# Design review: a minibinder against a Bacteroidales Arm DNA-binding domain

The target was an Arm DNA-binding domain-containing protein from Bacteroidales, possibly a single domain of it. Its binding site combined a stretch of strands, the loops around them and a basic patch on a helix.

Target sequence: MKNEKSTFSVLFYLKKDKMKKNGLVPIHARITINGKQTQFNTKLEVFETNWKSGRAIGKSMEIQRLNSMLDDIKANIRSHFHNQLMRDSYVTPESVKNALLGKEEEANTRALKKFPCSFLKN

Starting binder, 91 residues: SNKEKIEEELLKELIEALEKFVKYVEEEGTEEQANIAAEQLKLIKKHDDPDEKIAEADEFYEMFSDVLEDDPEAMKQLEEIKRLIDKLIAL

Computed backbone of the complex, before any changes:
């Protein structure tokens, strides 16, 4: 039982060396699976004063919305991790990141799925 | 300040709880799990910034909560770790 499961985590952090002139700092996500890591830019931003311990802080609707978006990103990462682990019995941080970043392509493919899929077009 | 003193005390409790859990994993887990746990604790302790310690402790909790979900003693210790993290975040 203990040997059957991979460790999995997501950490959101500020890329402080990339602070913009207006003071906003990019938020990056780090995916860790079995001690191996990858990271990507979430395309979300926050002031350093509104960030604590991997979460946005403050009472405004904008802060609540930001945390909701971070929760959604994490849920998507976890879903890809779970699906790949079940499907392939093998998963890496890179394979999860690549599936996540291809999700916009999957949304566009859903529109194409109302018509025959691309490999049939050949 | 009182808030800073409370934070320091909770951080001490958090590190102690993490150390206890790592020892548990070294005794009862796989070699790979023990190596991951020990390395992650080392990184947590290395941070000077309390906020970075707390974020990485929350990551530590996440790493092991699914893996050891069927181990009641492990989950007992992980829930105490999570309780301390939640208190620290709420400060």
């Amino acid at each position: 039982m203990k040997n059957e499961k991979s460790t999995f985590s997501v950490l959101f952090y500020l890329k402080k060396d990339k602070m913009k002139k207006n003071g906003l700092v990019p938020i990056h996500a780090r995916i860790t699976i079995n001690g191996k890591q990858t990271q990507f830019n979430t395309k979300l931003e926050v002031f350093e004063t509104n960030w604590k311990s991997g979460r946005a802080i403050g009472k405004s609707m904008e802060i609540q919305r930001l945390n909701s978006m971070l929760d959604d990103i994490k849920a998507n990462i976890r879903s890809h991790f779970h699906n790949q682990l079940m499907r392939d019995s093998y998963v890496t941080p890179e394979s999860v990141k690549n599936a996540l970043l291809g999700k916009e392509e999957e949304a566009n493919t859903r529109a194409l799925k109302k018509f025959p899929c691309s490999f049939l077009k050949n | 300040s009182n808030k800073e003193k409370i934070e320091e005390e909770l951080l001490k409790e958090l590190i102690e709880a993490l150390e206890k859990f790592v020892k548990y994993v070294e005794e009862e887990g796989t070699e790979e799990q023990a190596n991951i746990a020990a390395e992650q604790l080392k990184l947590i302790k290395k941070h000077d910034d309390p906020d970075e310690k707390i974020a990485e402790a929350d990551e530590f909790y996440e790493m092991f909560s699914d893996v050891l979900e069927d181990d009641p003693e492990a989950m007992k210790q992980l829930e105490e770790i999570k309780r301390l993290i939640d208190k620290l975040i709420a400060l």

The binder made most of its initial contacts through helix 3, which met target S9, R30 and T32 on the strands, K52 and S53 in a loop, and the helical K74 and R78. Every structure and outcome here reflects a computed prediction of the interface, not a laboratory measurement. Each variant was compared with its parent, the best design up to that point.

1. With L43->T, the predicted complex seemed just as tightly bound, and the parent was kept. Neither leucine nor threonine at this helix 2 position made steady contact with the target, which probably explains the tolerance. Elsewhere, target K52 lost its packing against binder D51 and gained a backbone hydrogen bond with binder I89.

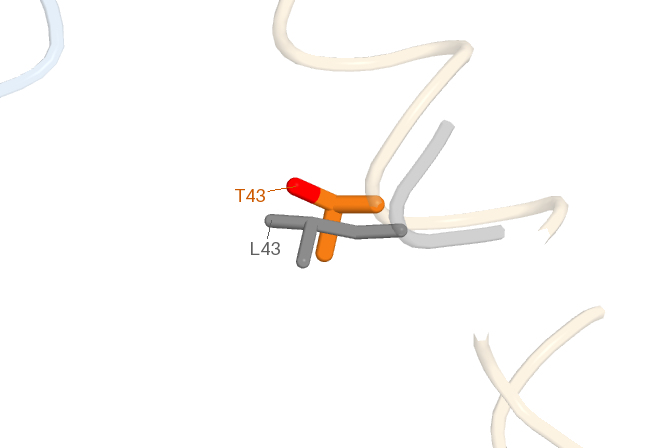
L43->T, with the old side chain in gray and the new in orange; target residues, blue in close-ups, are too distant to appear here. Each close-up shows one of several predicted models, with close polar atoms joined by dashes; only those that persist from model to model count as bonds in the text.

2. With M63->Q, the modelled association with the target seemed to deteriorate, so methionine stayed. M63, on helix 3, had packed against target S9 and T32, whereas the variant could not be placed reliably. Glutamine is similar in length but ends in a polar amide, suggesting that this patch of strand prefers a nonpolar partner despite its hydroxyl groups.

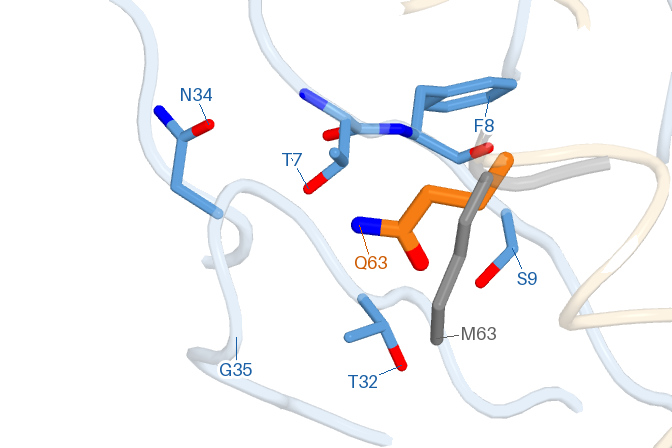
M63->Q, superimposed on the parent's pose, with target T7, F8, S9, T32, N34 and G35.

3. Once E69->L was introduced, the predicted interaction persisted essentially unaltered, and the mutation was not adopted. This binder loop position gave up a salt bridge to target K5, and leucine found no lasting partner. Binder I89 gained a backbone hydrogen bond to target K52. The bridge may have contributed little, as is common for charge pairs exposed to water.

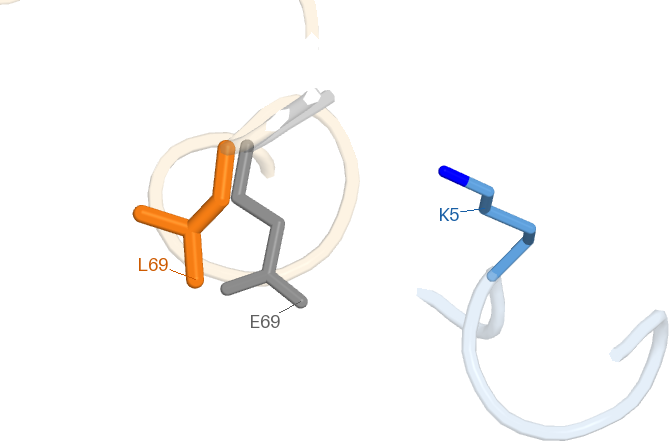
E69->L beside target K5.

4. With V67->M, the binder was predicted to bind far less tightly, and valine was retained. From the loop after helix 3, V67 had rested against target K5 and T7. The variant had no dependable binding pose, so its contacts are unknown. A compact, branched side chain may fit here where the longer methionine cannot.

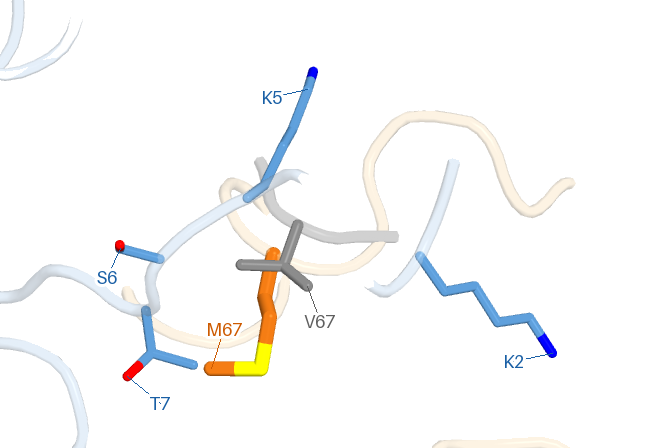
V67->M, overlaid on the parent's pose, with target K2, K5, S6 and T7.

5. The I54->V variant's computed affinity was higher than the parent's, and it became the new parent. Both side chains packed against target S53 from helix 3, while binder D51 lost a hydrogen bond to that serine. Removing a methylene may have eased the fit against the target loop, but the contacts do not explain the gain.

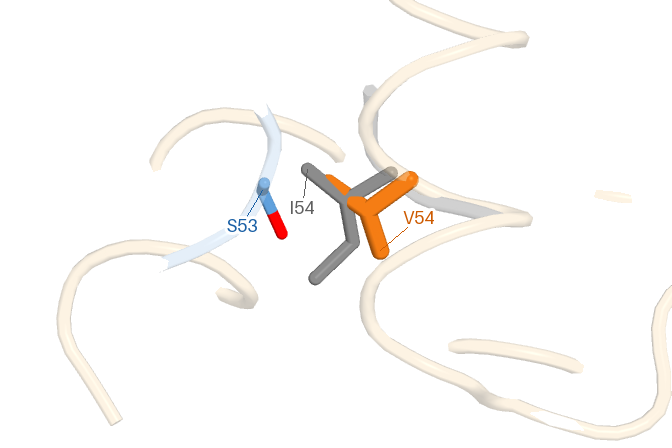
I54->V beside target S53.

6. With D58->E, the modelled complex seemed more loosely bound, and the parent stood. Aspartate at this helix 3 position had no steady target contact, and glutamate only grazed target S53. Since the charge was unchanged, the extra length and flexibility were the likelier cost.

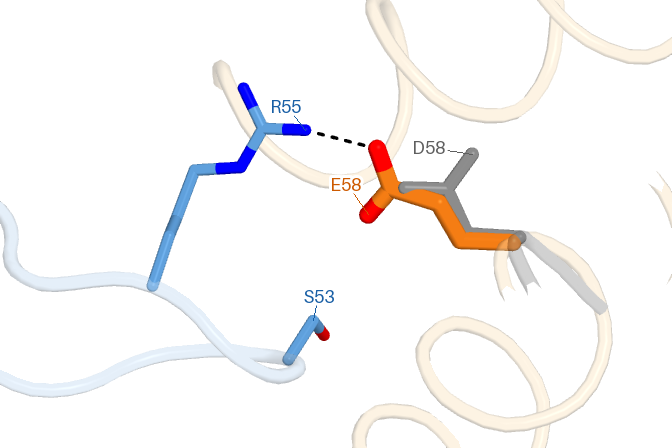
D58->E with target S53 and R55.

7. With S65->K, the predicted association seemed to hold, and serine was kept. Neither residue engaged the target steadily from this part of helix 3, so the added positive charge apparently mattered little. The backbone hydrogen bond between binder L88 and target K52 disappeared without evident penalty.

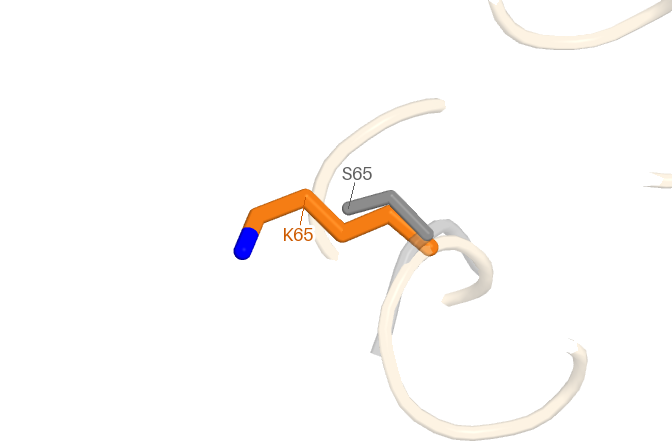
S65->K, with no target residue near enough to be drawn.

8. Once I36->W was introduced, the computed interaction weakened sharply, and the mutation was dropped. I36, on helix 2, had packed against target N34, but no trustworthy arrangement emerged for the variant. The bulky indole ring plausibly needed more room than the target loop allowed.

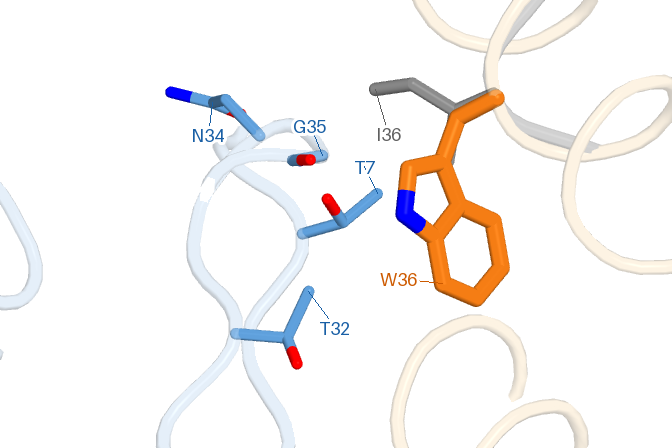
I36->W, laid over the parent's pose, with target T7, T32, N34 and G35.

9. With A55->G, the binder was predicted to bind much less tightly, so alanine remained. A55 had sat against target S53, whereas glycine only brushed target L11 and S53. Binder F64 also lost its packing on target T7. Glycine removes a methyl group and makes the backbone more flexible, so it may have both loosened the fit and destabilized helix 3.

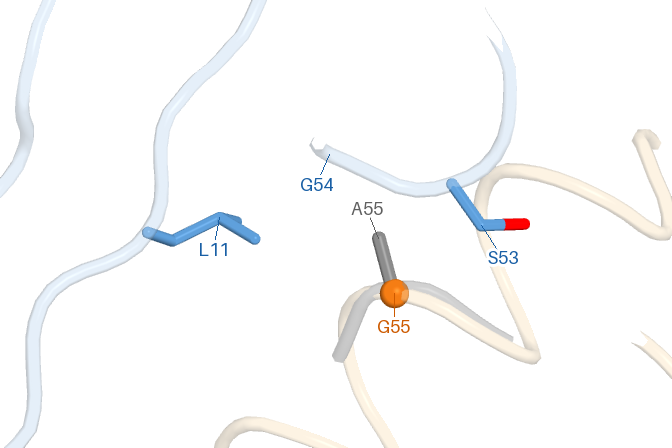
A55->G with target L11, S53 and G54.

10. The E62->D variant's predicted affinity was lower than the parent's, and it was set aside. From helix 3, E62 had packed against target S9, hydrogen-bonded to the backbone of target V10 and formed salt bridges with target K74 and R78. Aspartate kept only the K74 bridge, presumably because it was too short to reach the rest. Elsewhere, target R55 gained a salt bridge with binder D58 but also came near the like-charged binder K82.

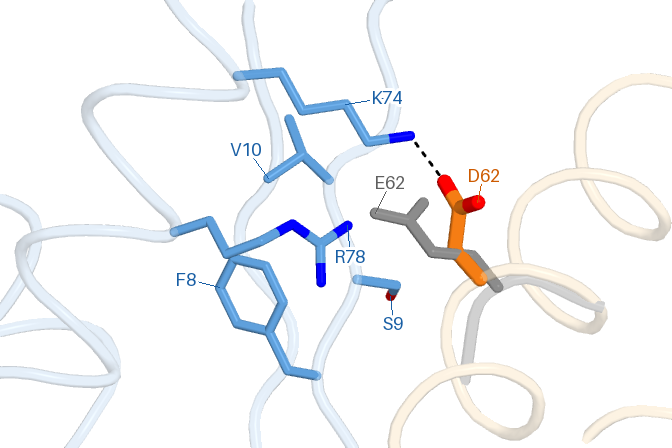
E62->D with target F8, S9, V10, K74 and R78.

11. With I36->L, the modelled complex seemed more loosely bound, and isoleucine stayed. Leucine packed against target T7 instead of N34, while binder F64 lost its own contact with T7. Leucine and isoleucine are isomers, so this result, taken with the tryptophan variant, suggests that shape mattered here as well as size.

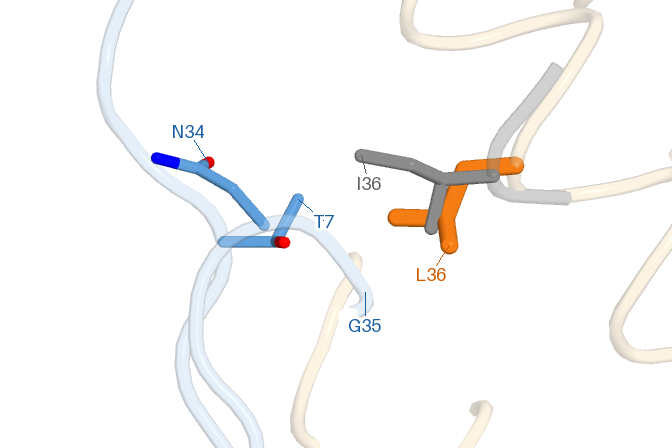
I36->L with target T7, N34 and G35.

12. With L68->F, the predicted association seemed to improve, and the parent became I54->V + L68->F. Neither side chain at this binder loop position touched the target steadily. New hydrogen bonds appeared elsewhere, from binder Q33 to the backbone of target K5 and from the backbone of binder L91 to target K52. The aromatic ring may have acted indirectly, by adjusting the binder's own packing.

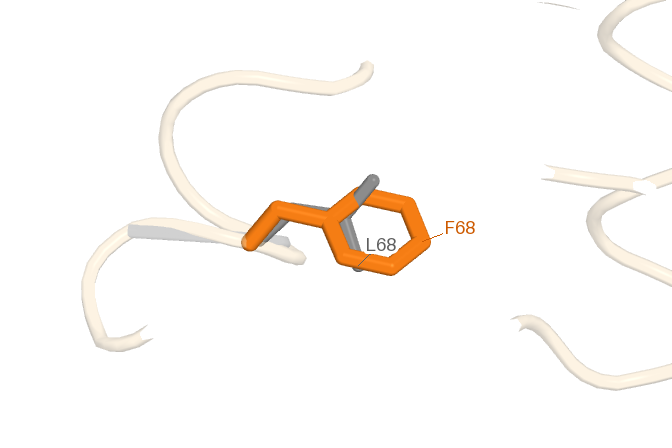
L68->F, with no target residue within drawing distance.

13. Once D66->Q was introduced, the modelled interaction persisted at about the same strength, and the parent was kept. The salt bridge from helix 3 to target R78 became a hydrogen bond, and binder L91 lost its backbone bond to target K52. A neutral polar partner for the arginine apparently sufficed at this position.

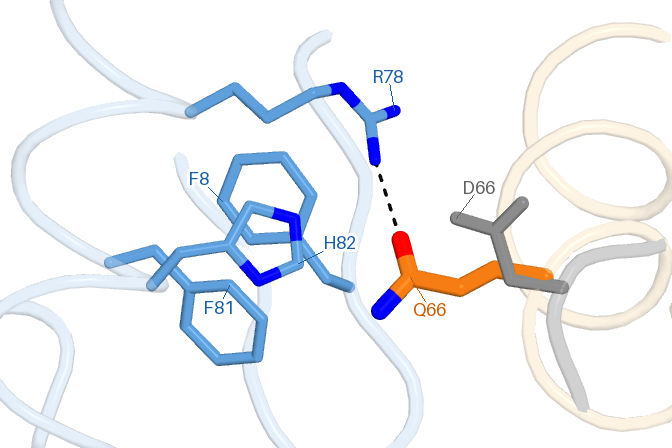
D66->Q with target F8, R78, F81 and H82.

14. With E59->S, the binder was predicted to bind more tightly, and the mutation was carried forward. E59, on helix 3, had packed against target S9, hydrogen-bonded to target S9 and T32, and formed a salt bridge with target R30. Serine kept only the hydrogen bond to S9. A small hydroxyl may have fitted the strand surface without the cost of partly burying a charge, while binder E56 still paired with target R30. Target R55 also gained a bridge to binder D58 and approached binder K82, but both changes had accompanied E62->D too, so they did not guarantee a gain.

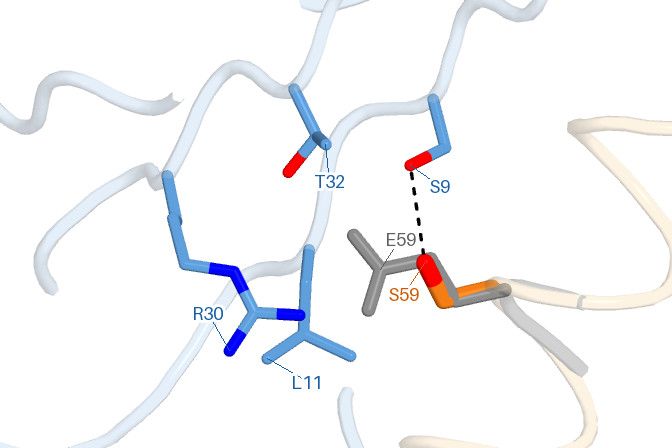
E59->S with target S9, L11, R30 and T32.

15. The T30->S variant's computed affinity was about the same as the parent's, and threonine stayed. This binder loop position lost its packing against target E4, and binder I89 lost its packing against target R55. Neither contact seemed to carry much weight.

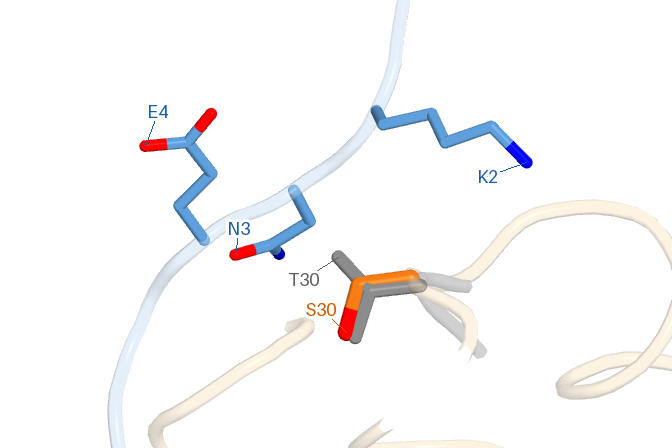
T30->S with target K2, N3 and E4.

16. With E62->L, the predicted complex seemed more loosely bound, and glutamate was retained. Leucine only skimmed target F8, S9, V10 and K74, giving up the hydrogen bond to the V10 backbone and the salt bridges to K74 and R78. Target R55 also lost its bridge to binder D58 and its proximity to binder K82. Together with the aspartate variant, this implies that the position needed both reach and a polar, probably acidic, tip.

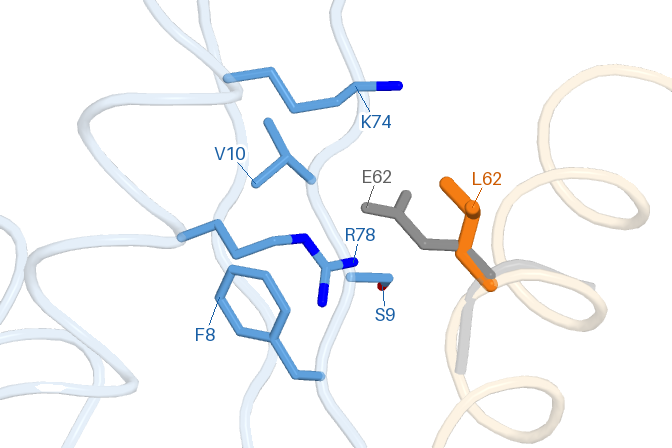
E62->L with target F8, S9, V10, K74 and R78.

The best design overall was variant 14, carrying I54->V + E59->S + L68->F. Its predicted binding was far better than that of the starting design, and its interface was modelled with confidence.

Final binder: SNKEKIEEELLKELIEALEKFVKYVEEEGTEEQANIAAEQLKLIKKHDDPDEKVAEADSFYEMFSDVFEDDPEAMKQLEEIKRLIDKLIAL

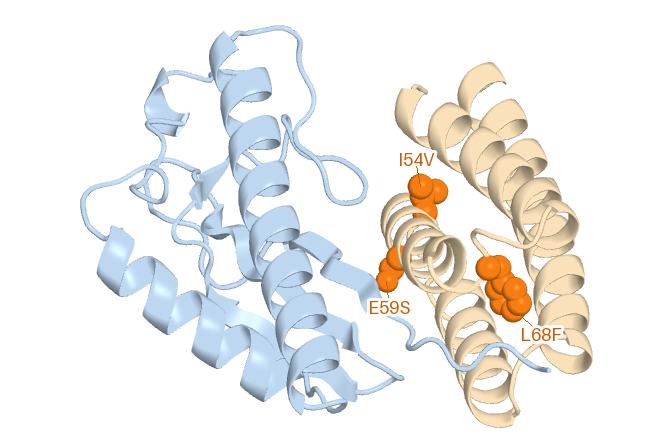
The final complex, with the target in pale blue, the binder in pale orange and the side chains changed by I54->V + E59->S + L68->F as orange spheres.

The predictions favored a binder whose helix 3 fitted closely against the target's strands and S53 loop. Binder position 62 did best as glutamate, long enough to reach the target's V10 backbone, K74 and R78. Serine was preferred to glutamate at binder position 59, facing target S9. The favored nonpolar contacts were binder V54 and A55 against target S53, binder M63 across target T7, S9 and T32, binder I36 against target T7 and N34, and binder V67 against target K5 and T7. Phenylalanine at binder position 68 helped, probably indirectly, while positions 30, 43, 65, 66 and 69 each tolerated the one substitution tried.

On the binder, the predictions argued against added bulk at 36 and 67, altered branching at 36, glycine at 55, a longer acid at 58, a polar amide at 63, and a shorter or nonpolar side chain at 62.